# Mutations in a minibinder against a Pedobacter PsbP C-terminal domain-containing protein

The binder covered a surface formed by a helix, the face of a sheet and adjoining loops on its target, a PsbP C-terminal domain-containing protein from Pedobacter. The strands offered mostly hydrophobic side chains, and the helix many polar ones. Every structure and effect described here was predicted, and none was measured.

Target sequence: MKTTFLSVLALMLLLSACKYSSTKKKEFVLYSKEGWSFSLPKYWKVKKDRPIEGVPNSRFISASDDEPFSKDAYLIITAIDSVSVEKNLENLIIQSRASYHKRKIEFGMLNQPKEIMVGKQKVLRADFETKVITNRNKGSFSVFNWKGKTYSFIFSADVKDKKENFNVVDSVIKSLNVK

Starting binder sequence: NDEEEYNKYLIKFLRRLVKKLRKAKKKGIDDDLIVLSTAAQYVINKNVGDKIKDKDAKKEVKKLIEELRELLEQ

Predicted structure:
């Protein structure tokens, strides 16, 4: 009986490990600091995490793929006391278009803003593309209200980047916890 | 007198925010442009000058908020 039970248990653990391994290429780990937590790929690094100067109850986070020879995938998060999600998204588009233009980088929106569900969170999202010479990036602006704050997410990655990097925004939103 | 100290701090902060946002828009995008424009949206949404009693301070704050609004619309 004991050896049969141990064999069944070992088989169930092996099946779980195999299924887990076959559905993941890179590990996501928890970032936890100053009452915030969320999941990032292990090879990503939070580069900046601080309040926005002069704005009470605010947060600014900058993170990116930190692997050697990375394609510079990045995420910028801001949180402030609630404002219009539509105006916040409009501001992100206006400021980004102006900035890319000054850097001589082509910038275009791929779609109109649309409401989507990311886990249980209603998110206003618009996708964009940038192009310089032979490099093409795809990105998104994502804005939502949650617990009295407006959160904005700016993501960009090379279109040839690894699949896991294109899941980062949704992974962060789904795993976000604020105490 | 506490109100006078607060108004001076607010005006100093708003002047610096306008200056930094204008500079960030001239230089092109980086983290500063997103952070500064987000701070400007907060300031505009809160109508921070509406409760100021000193008429000169209120006028200056309203002027600075309008400058921020114009910068965000460019």
């Amino acid at each position: 009986m004991k050896t049969t039970f141990l064999s069944v248990l070992a088989l169930m653990l092996l099946l779980s490990a195999c299924k887990y391994s076959s559905t993941k290429k890179k590990e996501f780990v928890l970032y936890s600091k100053e009452g915030w937590s969320f999941s990032l790929p292990k090879y990503w690094k939070v580069k900046k995490d601080r309040p926005i100067e002069g704005v009470p109850n605010s947060r600014f986070i900058s993170a990116s793929d930190d692997e050697p020879f990375s394609k510079d995938a990045y995420l910028i998060i801001t949180a402030i006391d609630s404002v219009s999600v539509e105006k916040n998204l409009e501001n992100l588009i206006i400021q980004s278009r102006a900035s890319y233009h000054k850097r001589k980088i082509e910038f275009g929106m791929l779609n109109q803003p649309k409401e989507i569900m990311v886990g249980k969170q209603k998110v206003l999202r618009a996708d964009f593309e940038t192009k310089v010479i032979t490099n093409r990036n795809k990105g998104s602006f994502s804005v939502f209200n949650w617990k009295g704050k407006t959160y904005s997410f700016i993501f960009s990655a090379d279109v040839k980047d690894k699949k896991e990097n294109f899941n980062v925004v949704d992974s962060v939103i789904k795993s976000l916890n604020v105490k | 007198n506490d109100e006078e100290e607060y108004n001076k701090y607010l005006i100093k902060f708003l002047r610096r925010l306008v200056k930094k946002l204008r500079k960030a828009k001239k230089k092109g995008i980086d983290d500063d442009l997103i952070v500064l424009s987000t701070a400007a949206q907060y300031v505009i949404n809160k109508n921070v000058g509406d409760k100021i009693k000193d008429k000169d301070a209120k006028k200056e704050v309203k002027k600075l908020i309008e400058e921020l609004r114009e910068l965000l619309e460019q």

The binder had 74 residues in three helices. Helix 2 lay across the sheet and beside the target helix, helix 1 reached target Glu53 and Gln95, and the end of helix 3 also met target Gln95. All mutations were made in the binder, each candidate starting from the best design so far.

## 1. Position 39

Valine in place of Ala39 seemed to hurt predicted binding severely. The alanine, in helix 2, had only grazed target Ile52 and Val55, and the mutant could not be placed reliably on the target. A branched side chain may fit poorly there, and valine also favors helices less than alanine does.

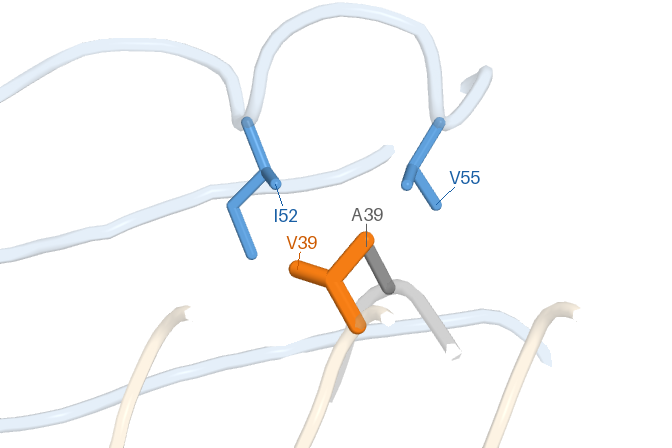
Valine (orange) in place of Ala39 (gray), with target Ile52 and Val55 (blue). Here and below, any dashes link polar atoms that lie close in one sampled model; some don't hold up in repeat predictions, and the text doesn't count them.

## 2. Position 25

The candidate with tyrosine in place of Lys25 was predicted to be detrimental. The tyrosine, in helix 1, kept the hydrogen bond to target Gln95 and added packing against target Lys102. The cost may have arisen elsewhere, since binder Lys20 lost its salt bridge to target Glu53 and binder Leu33 left target Gln95.

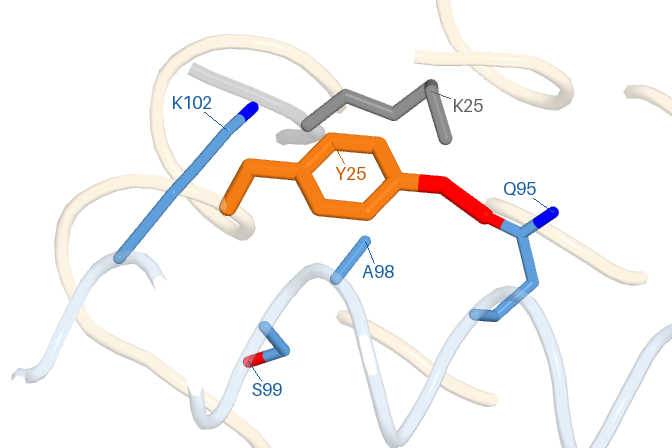
Tyrosine in place of Lys25, with target Gln95, Ala98, Ser99 and Lys102.

## 3. Positions 25 and 42

Engineered into the starting design, glutamine in place of Lys25 and methionine in place of Tyr42 greatly loosened predicted binding. The lysine had bonded to target Gln95, and the tyrosine had rested on target Val55 and Pro56. No dependable complex emerged. Losing the ring's broad hydrophobic face was a plausible cause, but neither mutation was tested alone.

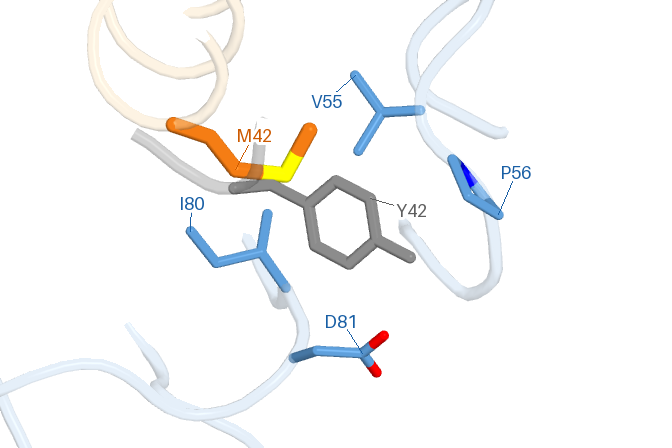
Methionine in place of Tyr42, with target Val55, Pro56, Ile80 and Asp81.

## 4. Positions 13, 21, 46 and 66

Tyrosine in place of Phe13, phenylalanine in place of Leu21, arginine in place of Lys46 and lysine in place of Glu66 gave a predicted better binder than the starting design.

In helix 1, Tyr13 stayed against target Gly54 and, now bearing a hydroxyl, bonded to the backbone of target Glu53. Phe21 reached target Gln95, where leucine had made no lasting contact. In helix 2, Arg46 turned a marginal contact with target Asp81 into a salt bridge, while position 66 in helix 3 remained off the interface. Credit could not be divided, and all four mutations were carried forward.

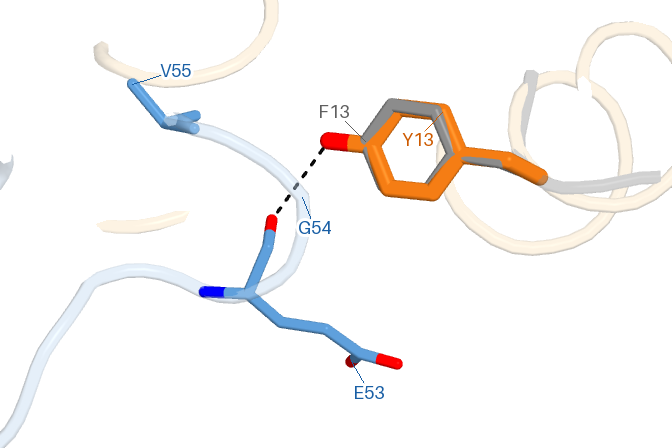
Tyrosine in place of Phe13, with target Glu53, Gly54 and Val55.

## 5. Positions 25 and 33

Glutamine in place of Lys25 with tyrosine in place of Leu33 appeared to do great harm to modelled binding. Gln25 lay against target Lys102 without the lysine's hydrogen bond to target Gln95. Tyr33 took up that bond and kept the leucine's packing on target Ser99. Farther along, helix 2 lost contacts with target Ile80, Asp81 and Val83, suggesting that it had shifted.

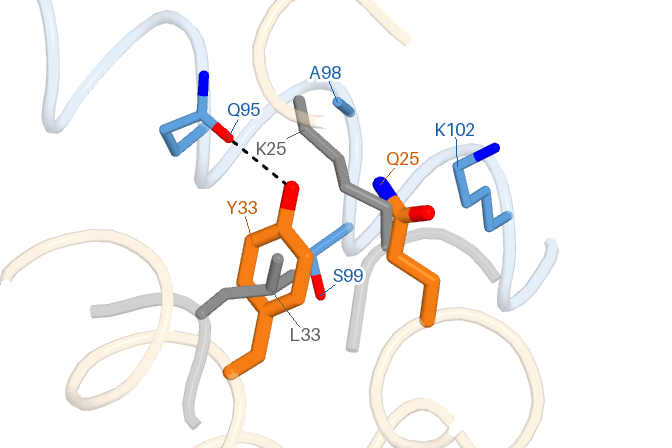
Tyrosine in place of Leu33 and glutamine in place of Lys25, with target Gln95, Ser99 and Lys102.

## 6. Position 26

The computed verdict on aspartate in place of Lys26 was that it mattered little, and it was not kept. Both side chains only brushed target Lys102 from helix 1, probably too loosely for the charge reversal to pay off.

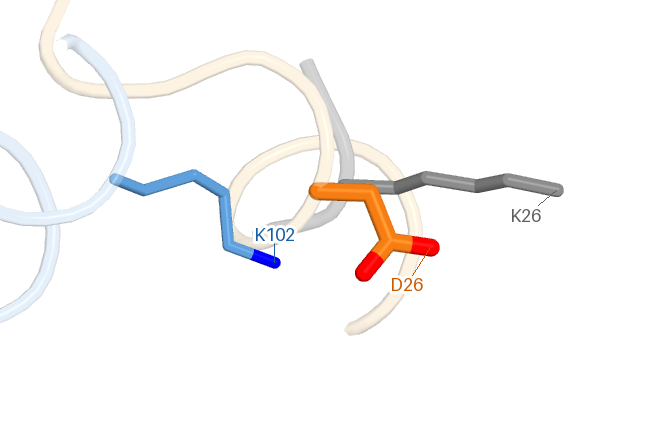
Aspartate in place of Lys26, with target Lys102.

## 7. Positions 26 and 31

Built into the best design so far, tyrosines in place of Lys26 and Asp31 sharply weakened predicted binding. Position 26 stayed peripheral. Asp31, in helix 2, had formed a salt bridge with target Lys48 and touched target Phe60, whereas the neutral tyrosine merely lay against target Lys48 and Ile76. Binder Arg46 also lost its bridge to target Asp81, so lost charge pairing was a likely cause.

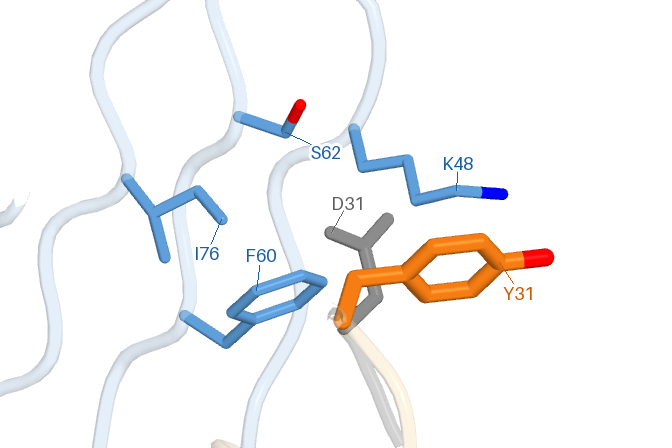
Tyrosine in place of Asp31, with target Lys48, Phe60, Ser62 and Ile76.

## 8. Position 37

Histidine in place of Ser37 was predicted to make a much poorer binder than the best design so far. The serine, midway along helix 2, had hydrogen-bonded to target Asn91 and touched target Gln95. Histidine pressed against target Asn91, Leu92 and Gln95 without that bond, suggesting a site better suited to a small polar group than to a ring.

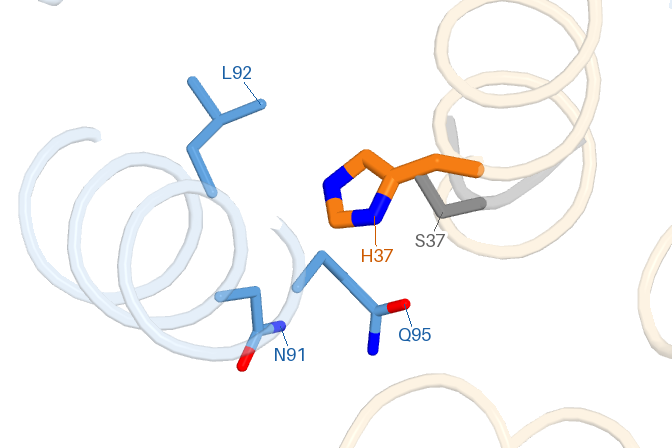
Histidine in place of Ser37, with target Asn91, Leu92 and Gln95.

## 9. Position 13

Histidine in place of Tyr13 seemed to hurt predicted binding. It still covered target Gly54 but lost the hydrogen bond to the backbone of target Glu53, probably because the shorter side chain could not match the reach of the tyrosine hydroxyl.

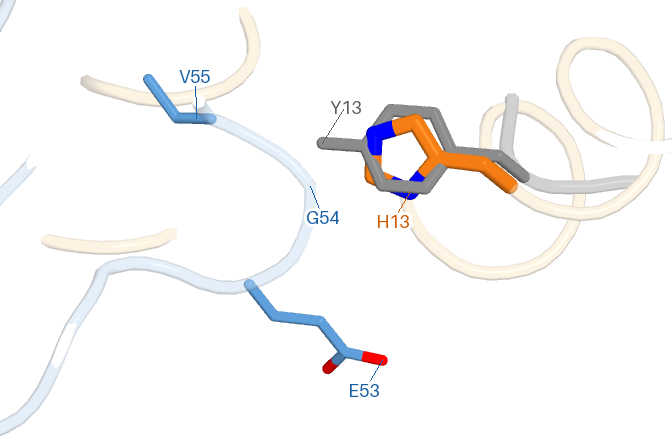
Histidine in place of Tyr13, with target Glu53, Gly54 and Val55.

## 10. Positions 13, 30, 37 and 42

Combining asparagine in place of Tyr13, threonine in place of Asp30, leucine in place of Ser37 and methionine in place of Tyr42 was computed to be highly detrimental. The original residues had supplied polar bonds to target Glu53, Asn91, Ser99 and Arg103, and packing on target Val55 and Pro56. The candidate had no trustworthy binding arrangement, and no single mutation could be blamed.

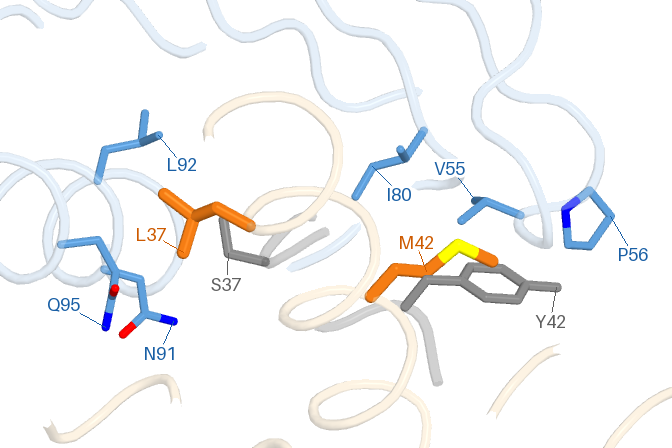
Methionine in place of Tyr42 and leucine in place of Ser37, with target Val55, Pro56, Asn91 and Gln95.

## 11. Positions 28 and 74

Introduced together, aspartate in place of Gly28 and leucine in place of Gln74 greatly loosened modelled binding. The glycine, between helices 1 and 2, had bonded through its backbone to target Ser99. Aspartate lay against target Lys102 and Arg103 instead, forming no salt bridge. At the binder's terminus, Leu74 lost only faint contacts. The loop may need glycine's backbone freedom, although that mutation was not isolated.

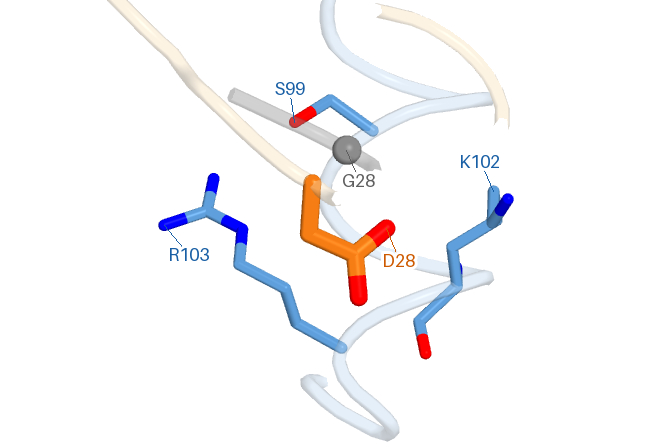
Aspartate in place of Gly28, with target Ser99, Lys102 and Arg103.

## 12. Positions 31 and 41

Glutamates in place of Asp31 and Gln41 gave a binder expected to surpass the best design so far. Glu31 kept the salt bridge to target Lys48 and the contact with target Phe60. Probably through its extra length, it also reached target Ile76 and hydrogen-bonded to target Ser62. Where Gln41 had simply rested on target Asn91, Glu41 hydrogen-bonded to target Asn88 and Asn91, whose amides are good donors for a carboxylate. Binder Arg46 lost its salt bridge in this model. Both mutations were carried forward, their separate shares unknown.

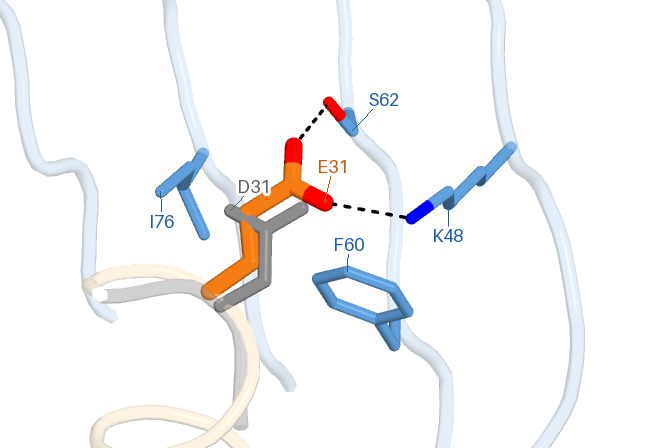
Glutamate in place of Asp31, with target Lys48, Phe60, Ser62 and Ile76.

## 13. Position 30

Tyrosine in place of Asp30 appeared to help predicted binding and was carried forward. The aspartate, at the start of helix 2, had hydrogen-bonded to target Tyr74. The tyrosine settled among target Tyr74, Ile76, Ser96, Ser99, Tyr100 and Ile154, and bonded to target Ser96. This largely nonpolar pocket probably suited a ring with a polar tip better than a short, charged group.

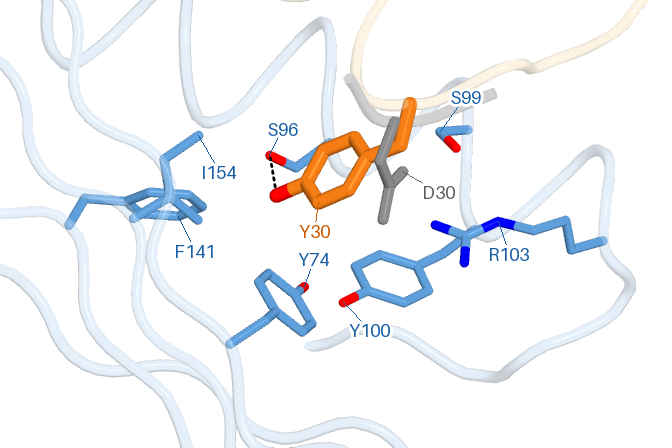
Tyrosine in place of Asp30, with target Tyr74, Ser96, Ser99, Tyr100 and Ile154.

## 14. Positions 9 and 33

The candidate with tryptophan in place of Tyr9 and methionine in place of Leu33 was predicted to be inconsequential and was set aside. Position 9 in helix 1 had no stable contact either way. Met33 extended the leucine's packing on target Ser99 to target Gln95 and Ala98, but binder Ser37 lost its bond to target Asn91, perhaps cancelling the gain.

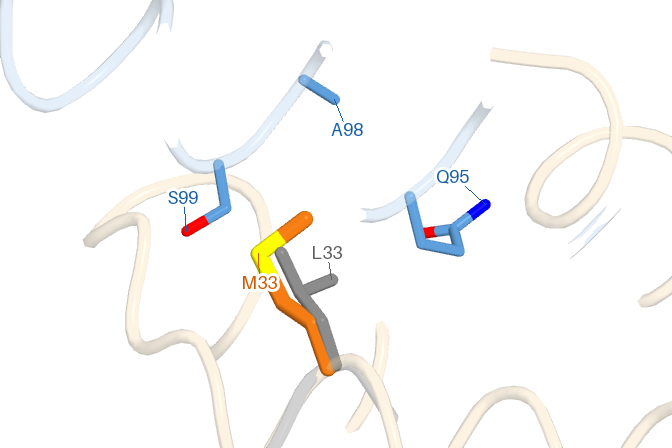
Methionine in place of Leu33, with target Gln95, Ala98 and Ser99.

## 15. Positions 13, 25, 29 and 46

Engineered into the best design so far, arginines in place of Tyr13 and Lys25 and phenylalanines in place of Ile29 and Arg46 roughly preserved predicted binding. Arg13 replaced the tyrosine's packing and hydrogen bond with a salt bridge to target Glu53. Arg25 left target Gln95 for Ala98, Phe46 touched target Asp81 without a charge pair, and loop position 29 stayed marginal. Gains and losses may have balanced, and none of these mutations was kept.

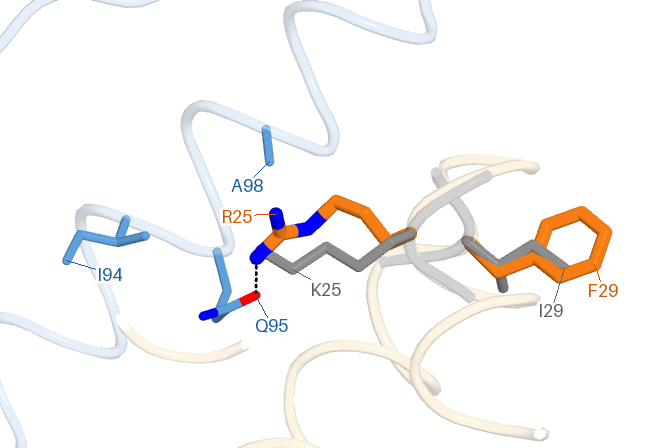
Arginine in place of Lys25 and phenylalanine in place of Ile29, with target Ile94, Gln95 and Ala98.

## 16. Positions 25, 31, 39 and 46

Glutamine in place of Lys25, lysine in place of Glu31, valine in place of Ala39 and glycine in place of Arg46 made a far poorer predicted binder. Lys31 still bonded to target Ser62 but put a like charge near target Lys48, ending that salt bridge. Gly46 gave up the bridge to target Asp81, and Gln25 the bond to target Gln95. Val39 met target Val55 while binder Val35 and Thr38 came off target Ile52. Any of these changes could have contributed.

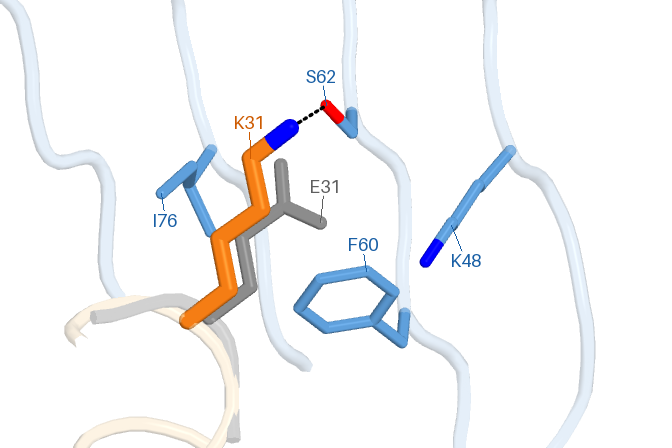
Lysine in place of Glu31, with target Lys48, Phe60, Ser62 and Ile76.

## 17. Position 33

Histidine in place of Leu33 seemed to do little to predicted binding and was not adopted. It stayed against target Ser99 and gained a hydrogen bond to target Gln95. Binder Lys25, Gly28 and Ser37 lost their hydrogen bonds to the target helix, possibly offsetting that gain.

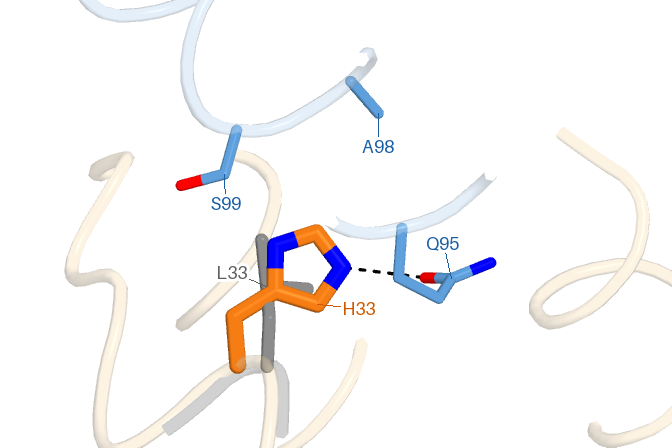
Histidine in place of Leu33, with target Gln95, Ala98 and Ser99.

## 18. Positions 45 and 73

Alanines in place of Asn45 and Glu73 were computed to be about neutral and were not retained. Ala45, in helix 2, kept the packing on target Val83 but lost the hydrogen bond to the backbone of target Ser82, which was apparently dispensable. Position 73, in helix 3, only skimmed target Ile94 before and after.

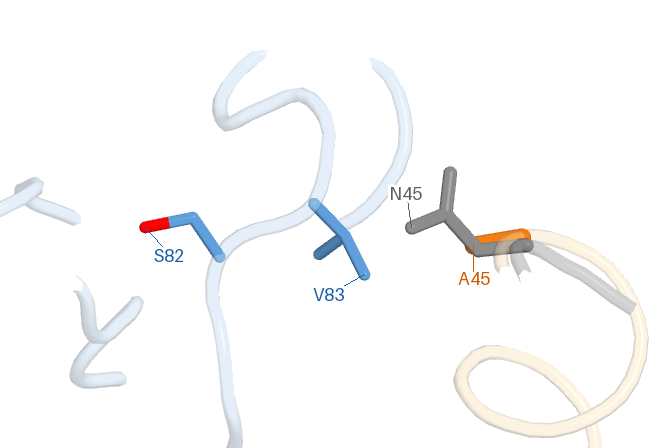
Alanine in place of Asn45, with target Ser82 and Val83.

## The final design

Candidate 13 was the best overall, with a confidently modelled interface and far better predicted binding than the starting design. Its new residues were Tyr13, Phe21, Tyr30, Glu31, Glu41, Arg46 and Lys66.

Final binder sequence: NDEEEYNKYLIKYLRRLVKKFRKAKKKGIYEDLIVLSTAAEYVINRNVGDKIKDKDAKKEVKKLIKELRELLEQ

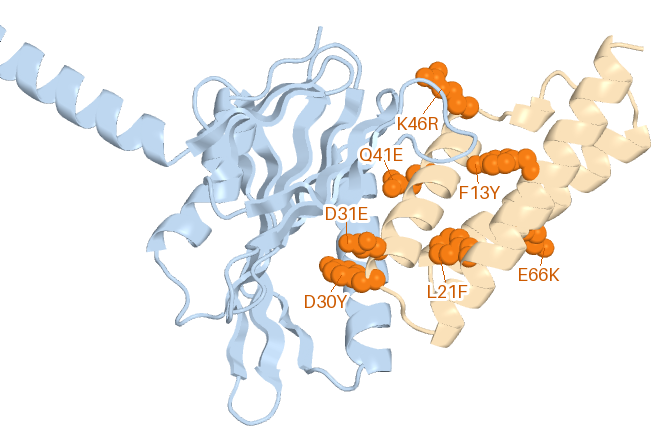
The final complex, with the target pale blue, the binder pale orange and side chains that differ from the start as orange spheres.

## What this target wants from a binder

The predictions favored an interface carried by binder helix 2. Its preferred features were a tyrosine at position 30 for the pocket around target Tyr74 and Tyr100, an acid at 31 facing target Lys48, and a hydrogen-bond acceptor at 41 for target Asn88 and Asn91. Glutamates at the latter two positions helped as a pair. Binder Ile34, Val35 and Thr38 covered hydrophobic surface but were never varied. In helix 1, position 13 favored a side chain long enough to bond with target Glu53.

The predictions also favored keeping binder Ser37 and Ala39 small, and argued against histidine at 13 and tyrosine at 25. Removing Gly28, Tyr42 or the acid at 31, or placing glutamine at 25, always accompanied large predicted losses, although only in combination with other mutations. Binder positions 9, 26, 29, 33, 45 and 73 tolerated some substitutions without gain. Extra packing alone was a poor guide, and often brought no predicted benefit when it cost an existing hydrogen bond or salt bridge.